# Side-chain changes in a minibinder against a DUF4194 domain-containing protein

The target was a DUF4194 domain-containing protein from *Dermatophilus congolensis*.

Target sequence: MTQSETPHHLFPTDTGRLPLHGRRALILILKNTHLDSRRHPEEWAALLDNQTTITSTLADLFLELTINTDTGIAYKHQAHYEGDSNSYTLLRNNPLTPNEIRLLLHLRLLLLQYEAEGRTTYTTTGPDLLTHLATQRPHSTPDHTRERERDKTTIRNLIRDSILQPHRGQTTLDIEDAEYTISPIVETLLTSERITEYTNALTNDTTPPTGDTDE

Starting binder sequence: SIEELIEEIKKLNMDGDKKEFRLLLVKRYSKIAKEQGNEPWLKSLESIAENFIKSFKEMQAKRIQ

Computed backbone of the complex, before any changes:
Amino acid sequence: MTQSETPHHLFPTDTGRLPLHGRRALILILKNTHLDSRRHPEEWAALLDNQTTITSTLADLFLELTINTDTGIAYKHQAHYEGDSNSYTLLRNNPLTPNEIRLLLHLRLLLLQYEAEGRTTYTTTGPDLLTHLATQRPHSTPDHTRERERDKTTIRNLIRDSILQPHRGQTTLDIEDAEYTISPIVETLLTSERITEYTNALTNDTTPPTGDTDE
Amino acid sequence: SIEELIEEIKKLNMDGDKKEFRLLLVKRYSKIAKEQGNEPWLKSLESIAENFIKSFKEMQAKRIQ
Repeated sequence: MTQSETPHHLFPTDTGRLPLHGRRALILILKNTHLDSRRHPEEWAALLDNQTTITSTLADLFLELTINTDTGIAYKHQAHYEGDSNSYTLLRNNPLTPNEIRLLLHLRLLLLQYEAEGRTTYTTTGPDLLTHLATQRPHSTPDHTRERERDKTTIRNLIRDSILQPHRGQTTLDIEDAEYTISPIVETLLTSERITEYTNALTNDTTPPTGDTDE
Repeated sequence: SIEELIEEIKKLNMDGDKKEFRLLLVKRYSKIAKEQGNEPWLKSLESIAENFIKSFKEMQAKRIQ
């Protein structure tokens, strides 16, 4: 074997320390809200096998890593230190929209209900989410079709962030026909303090926080 | 009513931290729905709370048997 001094040489100038799936785990953690062991089992295993290196790499980016083996998720959050500056942060401040908050809170309620039922798998449907947004809408409007299409965009944002997870092998991505698994990250995102904060924000559903316009 | 369902949740024999969290969610949501005059949302929230209470009591009844 010819790989004695470079343990994971994947390209000509490669000096990286992580095996392929460890690098993929790092990328998933950086790109997404979290790494989910059910969606990415090989990368999850590589994260556990390479915890020290991955944690150290993230720390060089001013990021802390939390690994929750009970729920099977891992996620990053911004580290803070004396003298820090927003000029040197990698994570963007992208505040949630009122409709994203409404969906997150709804998902948290569903998790509570499913736990009480003794379920171990938590799912919802696209029609349920759309009905919830329509029911919670603070203003009446004559164009329900346009609003339903905008609500689908909100749902797609939660899918992008892996909060809602289409089932593997699903042949259609039409929200009207879809079922989603709810990620355990919802419990991490929605602590008691966050629920108070988010419900206060809903009383100001046109709030113009830093990311609400021209983003 | 949502107030009656809240009082019923308070009486459930369940873990205090989980109970407190459920009450926080239901209370905050009901406050918002009432402030907006959103009766369909209040009815949806009542249905969710009713289903929770029913499911919890059913689960407890099975453990007693």

All structures and binding outcomes described here were computed, not measured.

## 1. Arg28Phe

Arg28, in the binder's second helix, lay against target Thr199 and hydrogen-bonded to Thr199, Asn200 and the Thr196 backbone. With phenylalanine here, predicted affinity fell, and the starting sequence remained the working design. The variant could not be placed reliably on the target, probably because a phenyl ring cannot supply those hydrogen bonds.

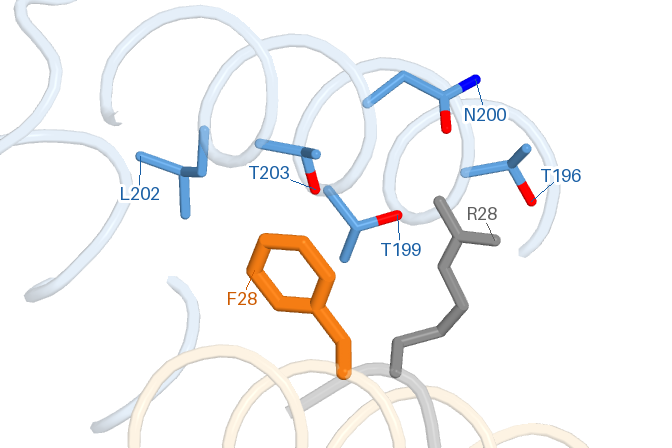
Arg28Phe near target Thr196, Thr199 and Asn200, with the old side chain gray, the new one orange and target residues blue. The close-ups each come from a single predicted structure, whose polar contacts are dashed; the description keeps to bonds found in a majority of the models.

## 2. Ser55Gly

Ser55, in the binder's third helix, rested on target Glu117. Glycine left predicted affinity essentially unchanged and was not kept. It only grazed target Ala116, while binder Ile48 and Asn51 gained contacts with Leu109 and Gln113, respectively. The serine side chain seemed dispensable.

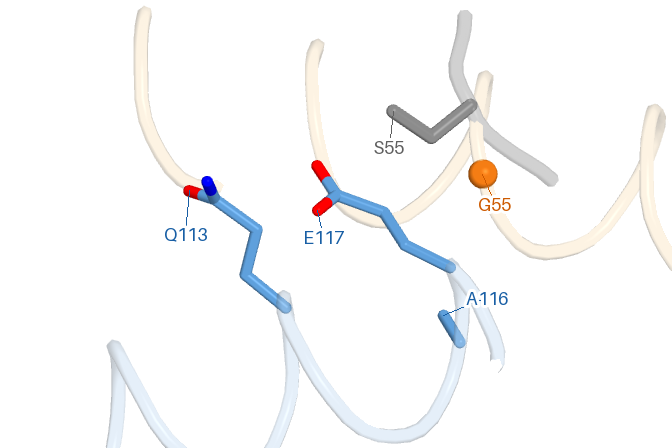
Ser55Gly beside target Gln113, Ala116 and Glu117.

## 3. Arg28Leu

Leucine replaced the arginine that bonded to target Thr196, Thr199 and Asn200. The change was expected to reduce affinity, so arginine stayed. No dependable binding mode emerged. Aromatic and aliphatic replacements had both fared worse, suggesting that this polar patch favored a hydrogen-bond donor.

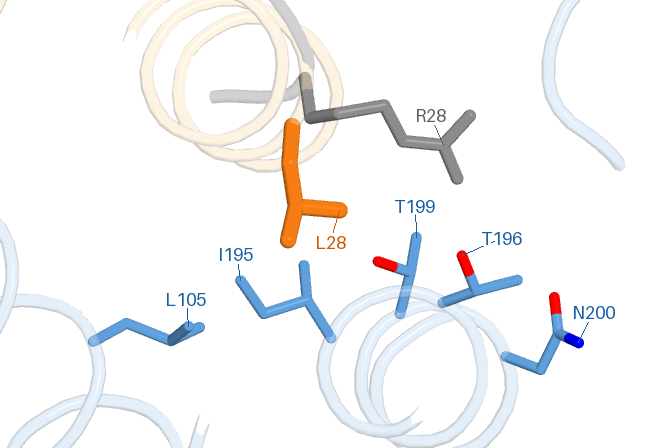
Arg28Leu with target Thr196, Thr199 and Asn200.

## 4. Lys18Asn

Binder Lys18, in helix 2, had no consistent partner on the target. Predicted affinity fell with asparagine, and lysine was retained. The modelled complex was uncertain, and the contacts did not explain the loss.

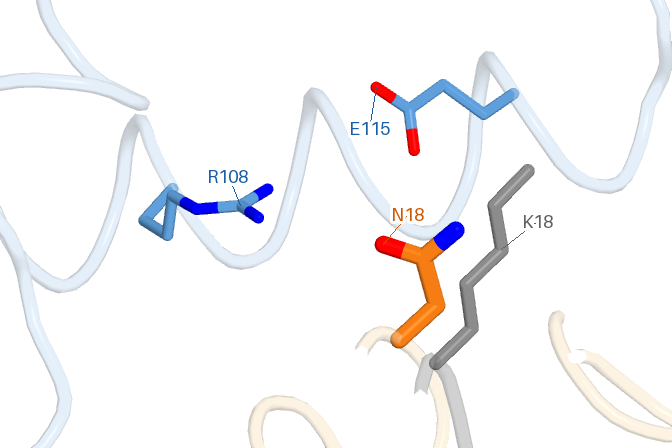
Lys18Asn near target Arg108 and Glu115.

## 5. Ser55Tyr

A large ring replaced the serine next to target Glu117. Predicted affinity held steady, and the working design stood. Tyr55 touched target Ala116 and Glu117, binder Ile48 reached Leu109, and binder Tyr29 exchanged its bonds to the Arg102 and His106 backbones for one to Leu105. The extra packing apparently offered no net benefit.

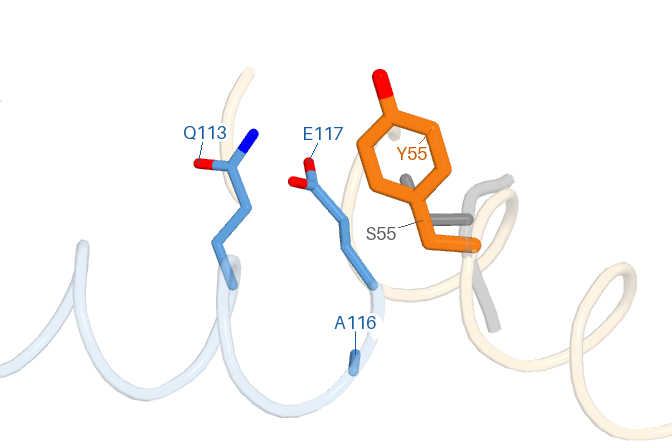
Ser55Tyr beside target Gln113, Ala116 and Glu117.

## 6. Pro40Glu + Phe52Thr

In binder helix 3, Pro40 brushed target Thr135, while Phe52 lay on Ala116 and bonded through its own backbone to Gln113. Together the changes lowered predicted affinity, and neither was kept. The binder's placement became doubtful. Lost aromatic packing was a plausible cause, but could not be separated from the effect of replacing proline.

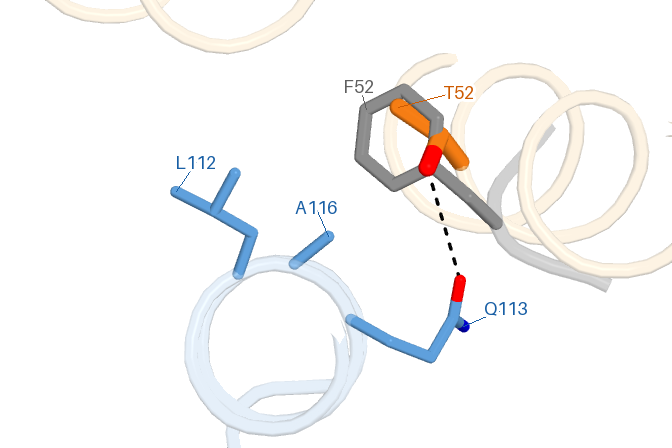
Phe52Thr with target Leu112, Gln113 and Ala116.

## 7. Phe21Ile

Phe21, in binder helix 2, sat among target Arg108, Leu112, Ser192 and Ile195. Predicted affinity rose sharply with isoleucine, and this variant became the working design. Ile21 retained the hydrophobic partners Leu112 and Ile195. Binder Ile48 gained contacts with target Leu109 and Gln113, although binder Arg22 lost its salt bridge to Glu115. The smaller, branched side chain may have let both helices settle more comfortably.

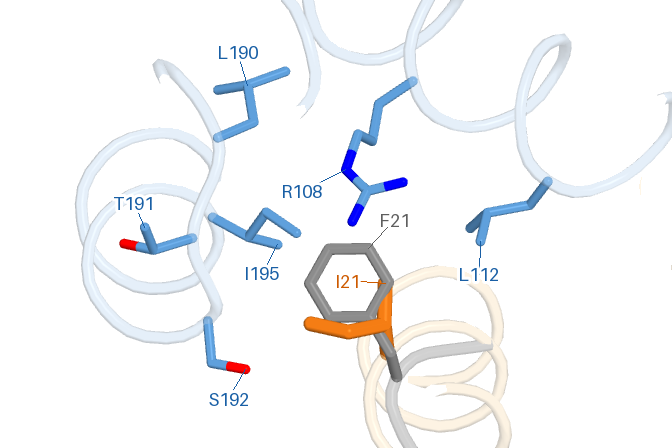
Phe21Ile among target Arg108, Leu112, Ser192 and Ile195.

## 8. Trp41Phe

Trp41, in binder helix 3, leaned on target Thr135 and Gln136. Phenylalanine made little difference to predicted affinity and was not adopted. It preserved both contacts, so a smaller ring appeared sufficient. At target Gln113, binder Ser55 gained a hydrogen bond and Ile48 lost contact.

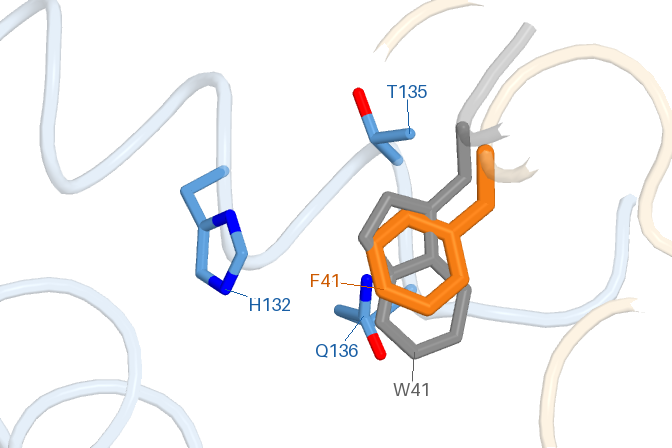
Trp41Phe against target His132, Thr135 and Gln136.

## 9. Lys18Arg + Glu35Tyr

In helix 2 of the working design, Lys18 now formed a salt bridge with target Glu115, and Glu35 scarcely reached Thr203. Changing both left predicted affinity about level, and the pair was set aside. Arg18 maintained the bridge, as suited its positive charge. Tyr35 met target Thr207 and Pro208, with no evident advantage.

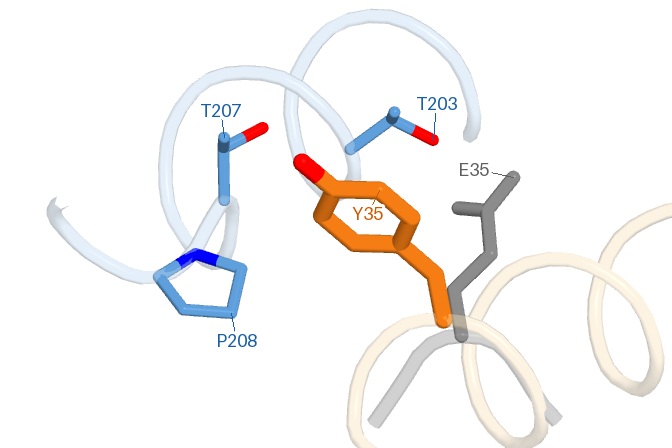
Glu35Tyr near target Thr203, Thr207 and Pro208.

## 10. Leu24Trp + Trp41Ser

Leu24, in binder helix 2, contacted target Ser192 and Ile195, while Trp41 lay against Thr135 and Gln136. Predicted affinity fell steeply for the double change, which was dropped. No reliable complex was obtained. Crowding at position 24, lost packing at position 41, or both could have been responsible.

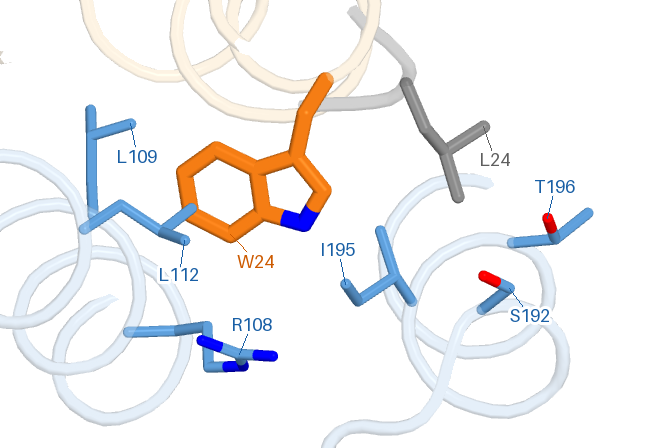
Leu24Trp laid onto the earlier design's pose, near target Ser192, Ile195 and Thr196.

## 11. Asn38Trp

From a binder loop, Asn38 hydrogen-bonded to the backbone of target Thr135. Tryptophan was expected to reduce affinity greatly and was not carried forward. The binding geometry was unresolved, but a bulky indole probably could not reproduce the small amide's bond.

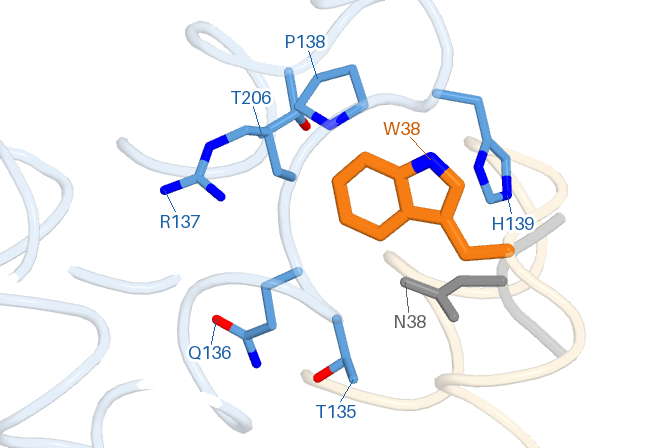
Asn38Trp beside target Thr135, Gln136, Arg137 and Pro138.

## 12. Leu24Tyr

This variant altered only the binder leucine touching target Ser192 and Ile195. A large fall in predicted affinity followed, and leucine stayed. The binder found no convincing position, consistent with a site too tight for a large aromatic ring.

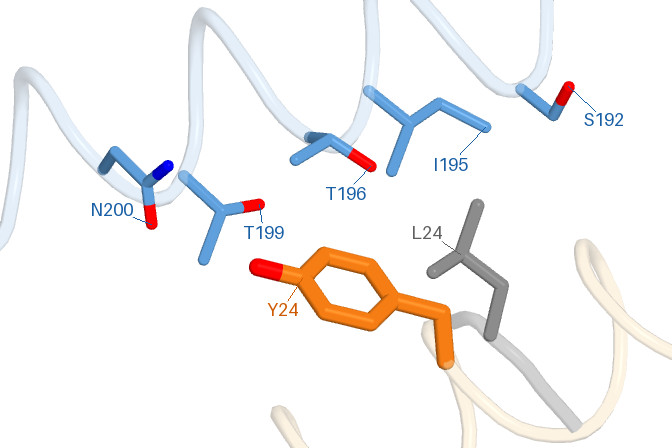
Leu24Tyr with target Ser192, Ile195 and Thr196.

## 13. Ile21Trp

Tryptophan replaced the isoleucine nestled against target Leu112 and Ile195. Predicted affinity fell markedly, so the working design kept Ile21. The new contacts could not be assigned with confidence. Isoleucine had now outperformed two aromatic residues, pointing to limited room here.

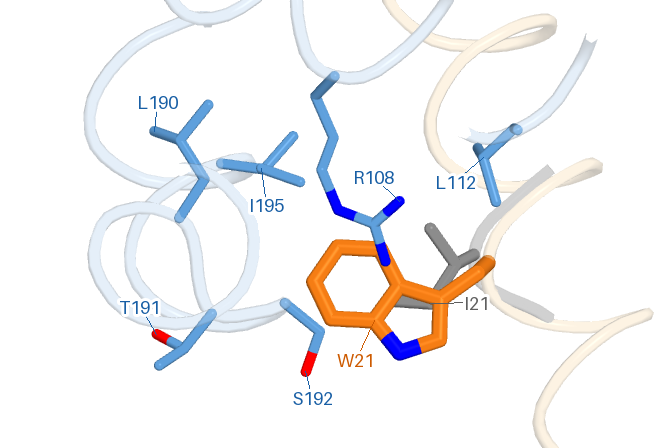
Ile21Trp among target Arg108, Leu112, Ser192 and Ile195.

## 14. Trp41Ser

The binder ring resting on target Thr135 and Gln136 was removed, this time with Leu24 intact. That alone caused a steep fall in predicted affinity, and tryptophan was retained. Ser41 hydrogen-bonded to Gln136, but the ring's packing disappeared, as did the contact of binder Ile48 with Gln113. Since phenylalanine had been tolerated, a broad side-chain surface probably mattered more than a polar bond.

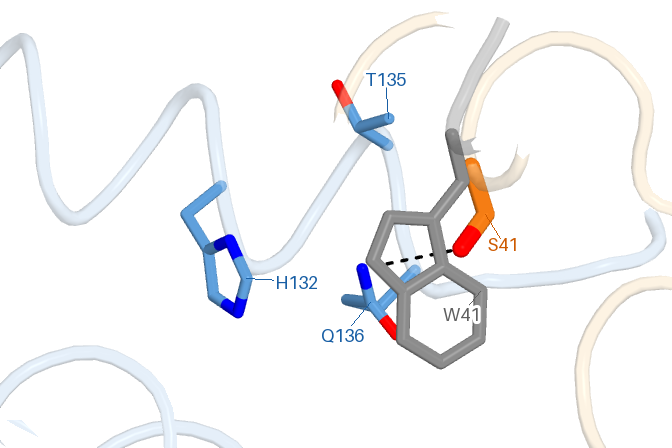
Trp41Ser near target His132, Thr135 and Gln136.

## 15. Ser55Arg

In the working design, Ser55 touched target Ala116 and Glu117. Arginine lowered predicted affinity and was discarded. It preserved both contacts and even added a salt bridge to Glu117, so the contacts left the decline unexplained.

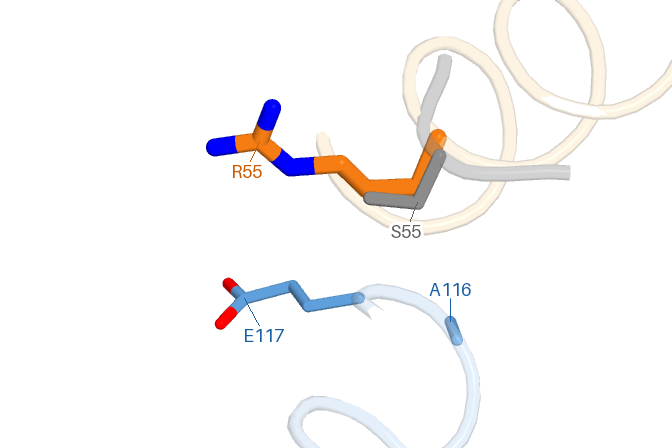
Ser55Arg beside target Ala116 and Glu117.

## 16. Ile48Tyr

Ile48, in binder helix 3, lay against target Leu109 and Gln113. Tyrosine was expected to enhance affinity and joined Ile21 in the working design. It kept both contacts and hydrogen-bonded to the Leu109 backbone, while binder Ser55 gained a bond to Gln113. The benefit likely came from adding a hydroxyl without sacrificing packing.

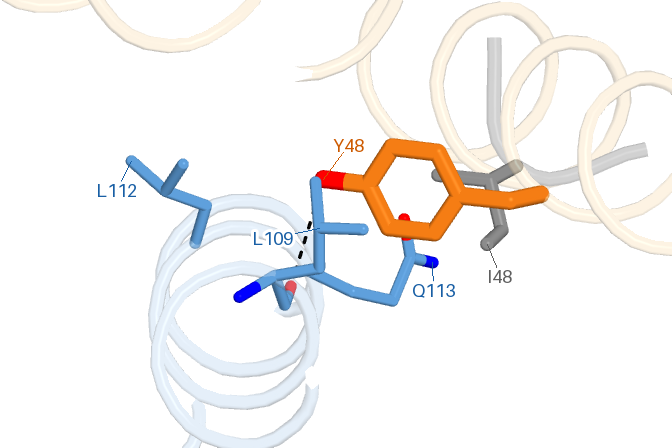
Ile48Tyr against target Leu109, Leu112 and Gln113.

## 17. Arg22Leu + Tyr29Gln

In binder helix 2, Arg22 touched target Leu112 and bonded to its backbone. Tyr29 lay on target Leu105 and Leu109 and bonded to Gln136 and the Arg102 backbone. Predicted affinity rose with the two changes, and both were kept.

Leu22 retained only the packing against Leu112, and Gln29 only that against Leu105. Elsewhere, binder Glu20 gained a hydrogen bond to target Ser192, Ile21 reached Arg108, and Phe52 reached Leu112. A better overall fit may have outweighed the lost bonds, though neither change could be credited alone.

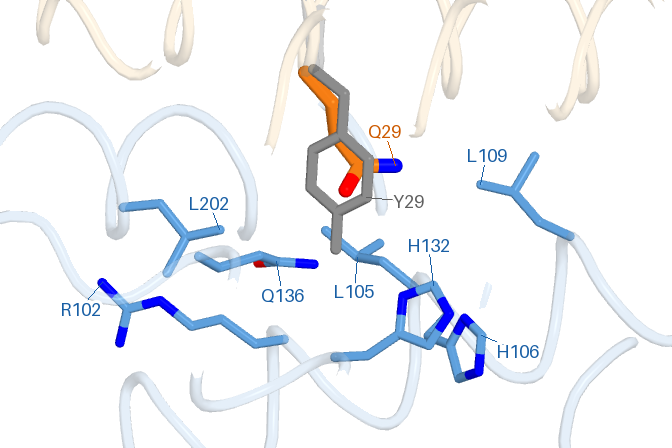
Tyr29Gln near target Arg102, Leu105, Leu109 and Gln136.

## The final design and the target's preferences

The best design carried Phe21Ile + Arg22Leu + Tyr29Gln + Ile48Tyr. Its interface was confidently modelled, and its predicted affinity stood far above that of the start.

Final binder sequence: SIEELIEEIKKLNMDGDKKEILLLLVKRQSKIAKEQGNEPWLKSLESYAENFIKSFKEMQAKRIQ

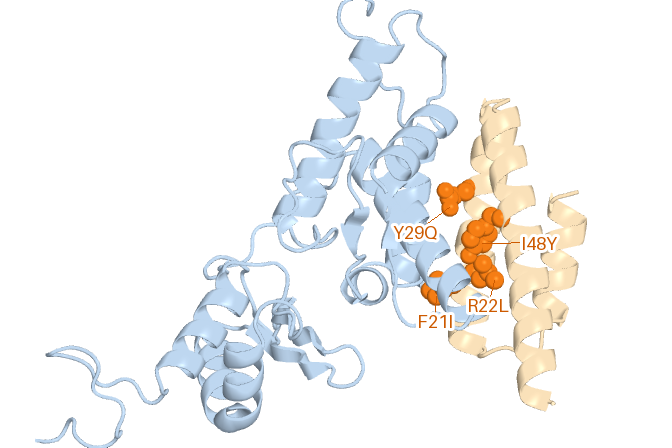
The final complex, with the target pale blue, the binder pale orange and side chains that differ from the start as orange spheres.

The predictions favored an aliphatic core on binder helix 2, with Ile21, Leu24 and the unvaried Leu25 gathered around target Ile195, and Leu22 and Gln29 supported only as a pair. They favored polar residues around that core: Arg28 for target Thr199 and Asn200, Asn38 for the Thr135 backbone, and a positive charge at position 18 for Glu115. On helix 3, they favored an aromatic ring at position 41 against target Gln136 and tyrosine at position 48 against Leu109 and Gln113, with less direct support for Phe52.

The changes to avoid, by these predictions, were large aromatics at binder positions 21, 24 and 38, hydrophobic replacements for Arg28, asparagine at 18 and serine at 41. Position 55 accepted glycine or tyrosine, but arginine was disfavored despite its added salt bridge.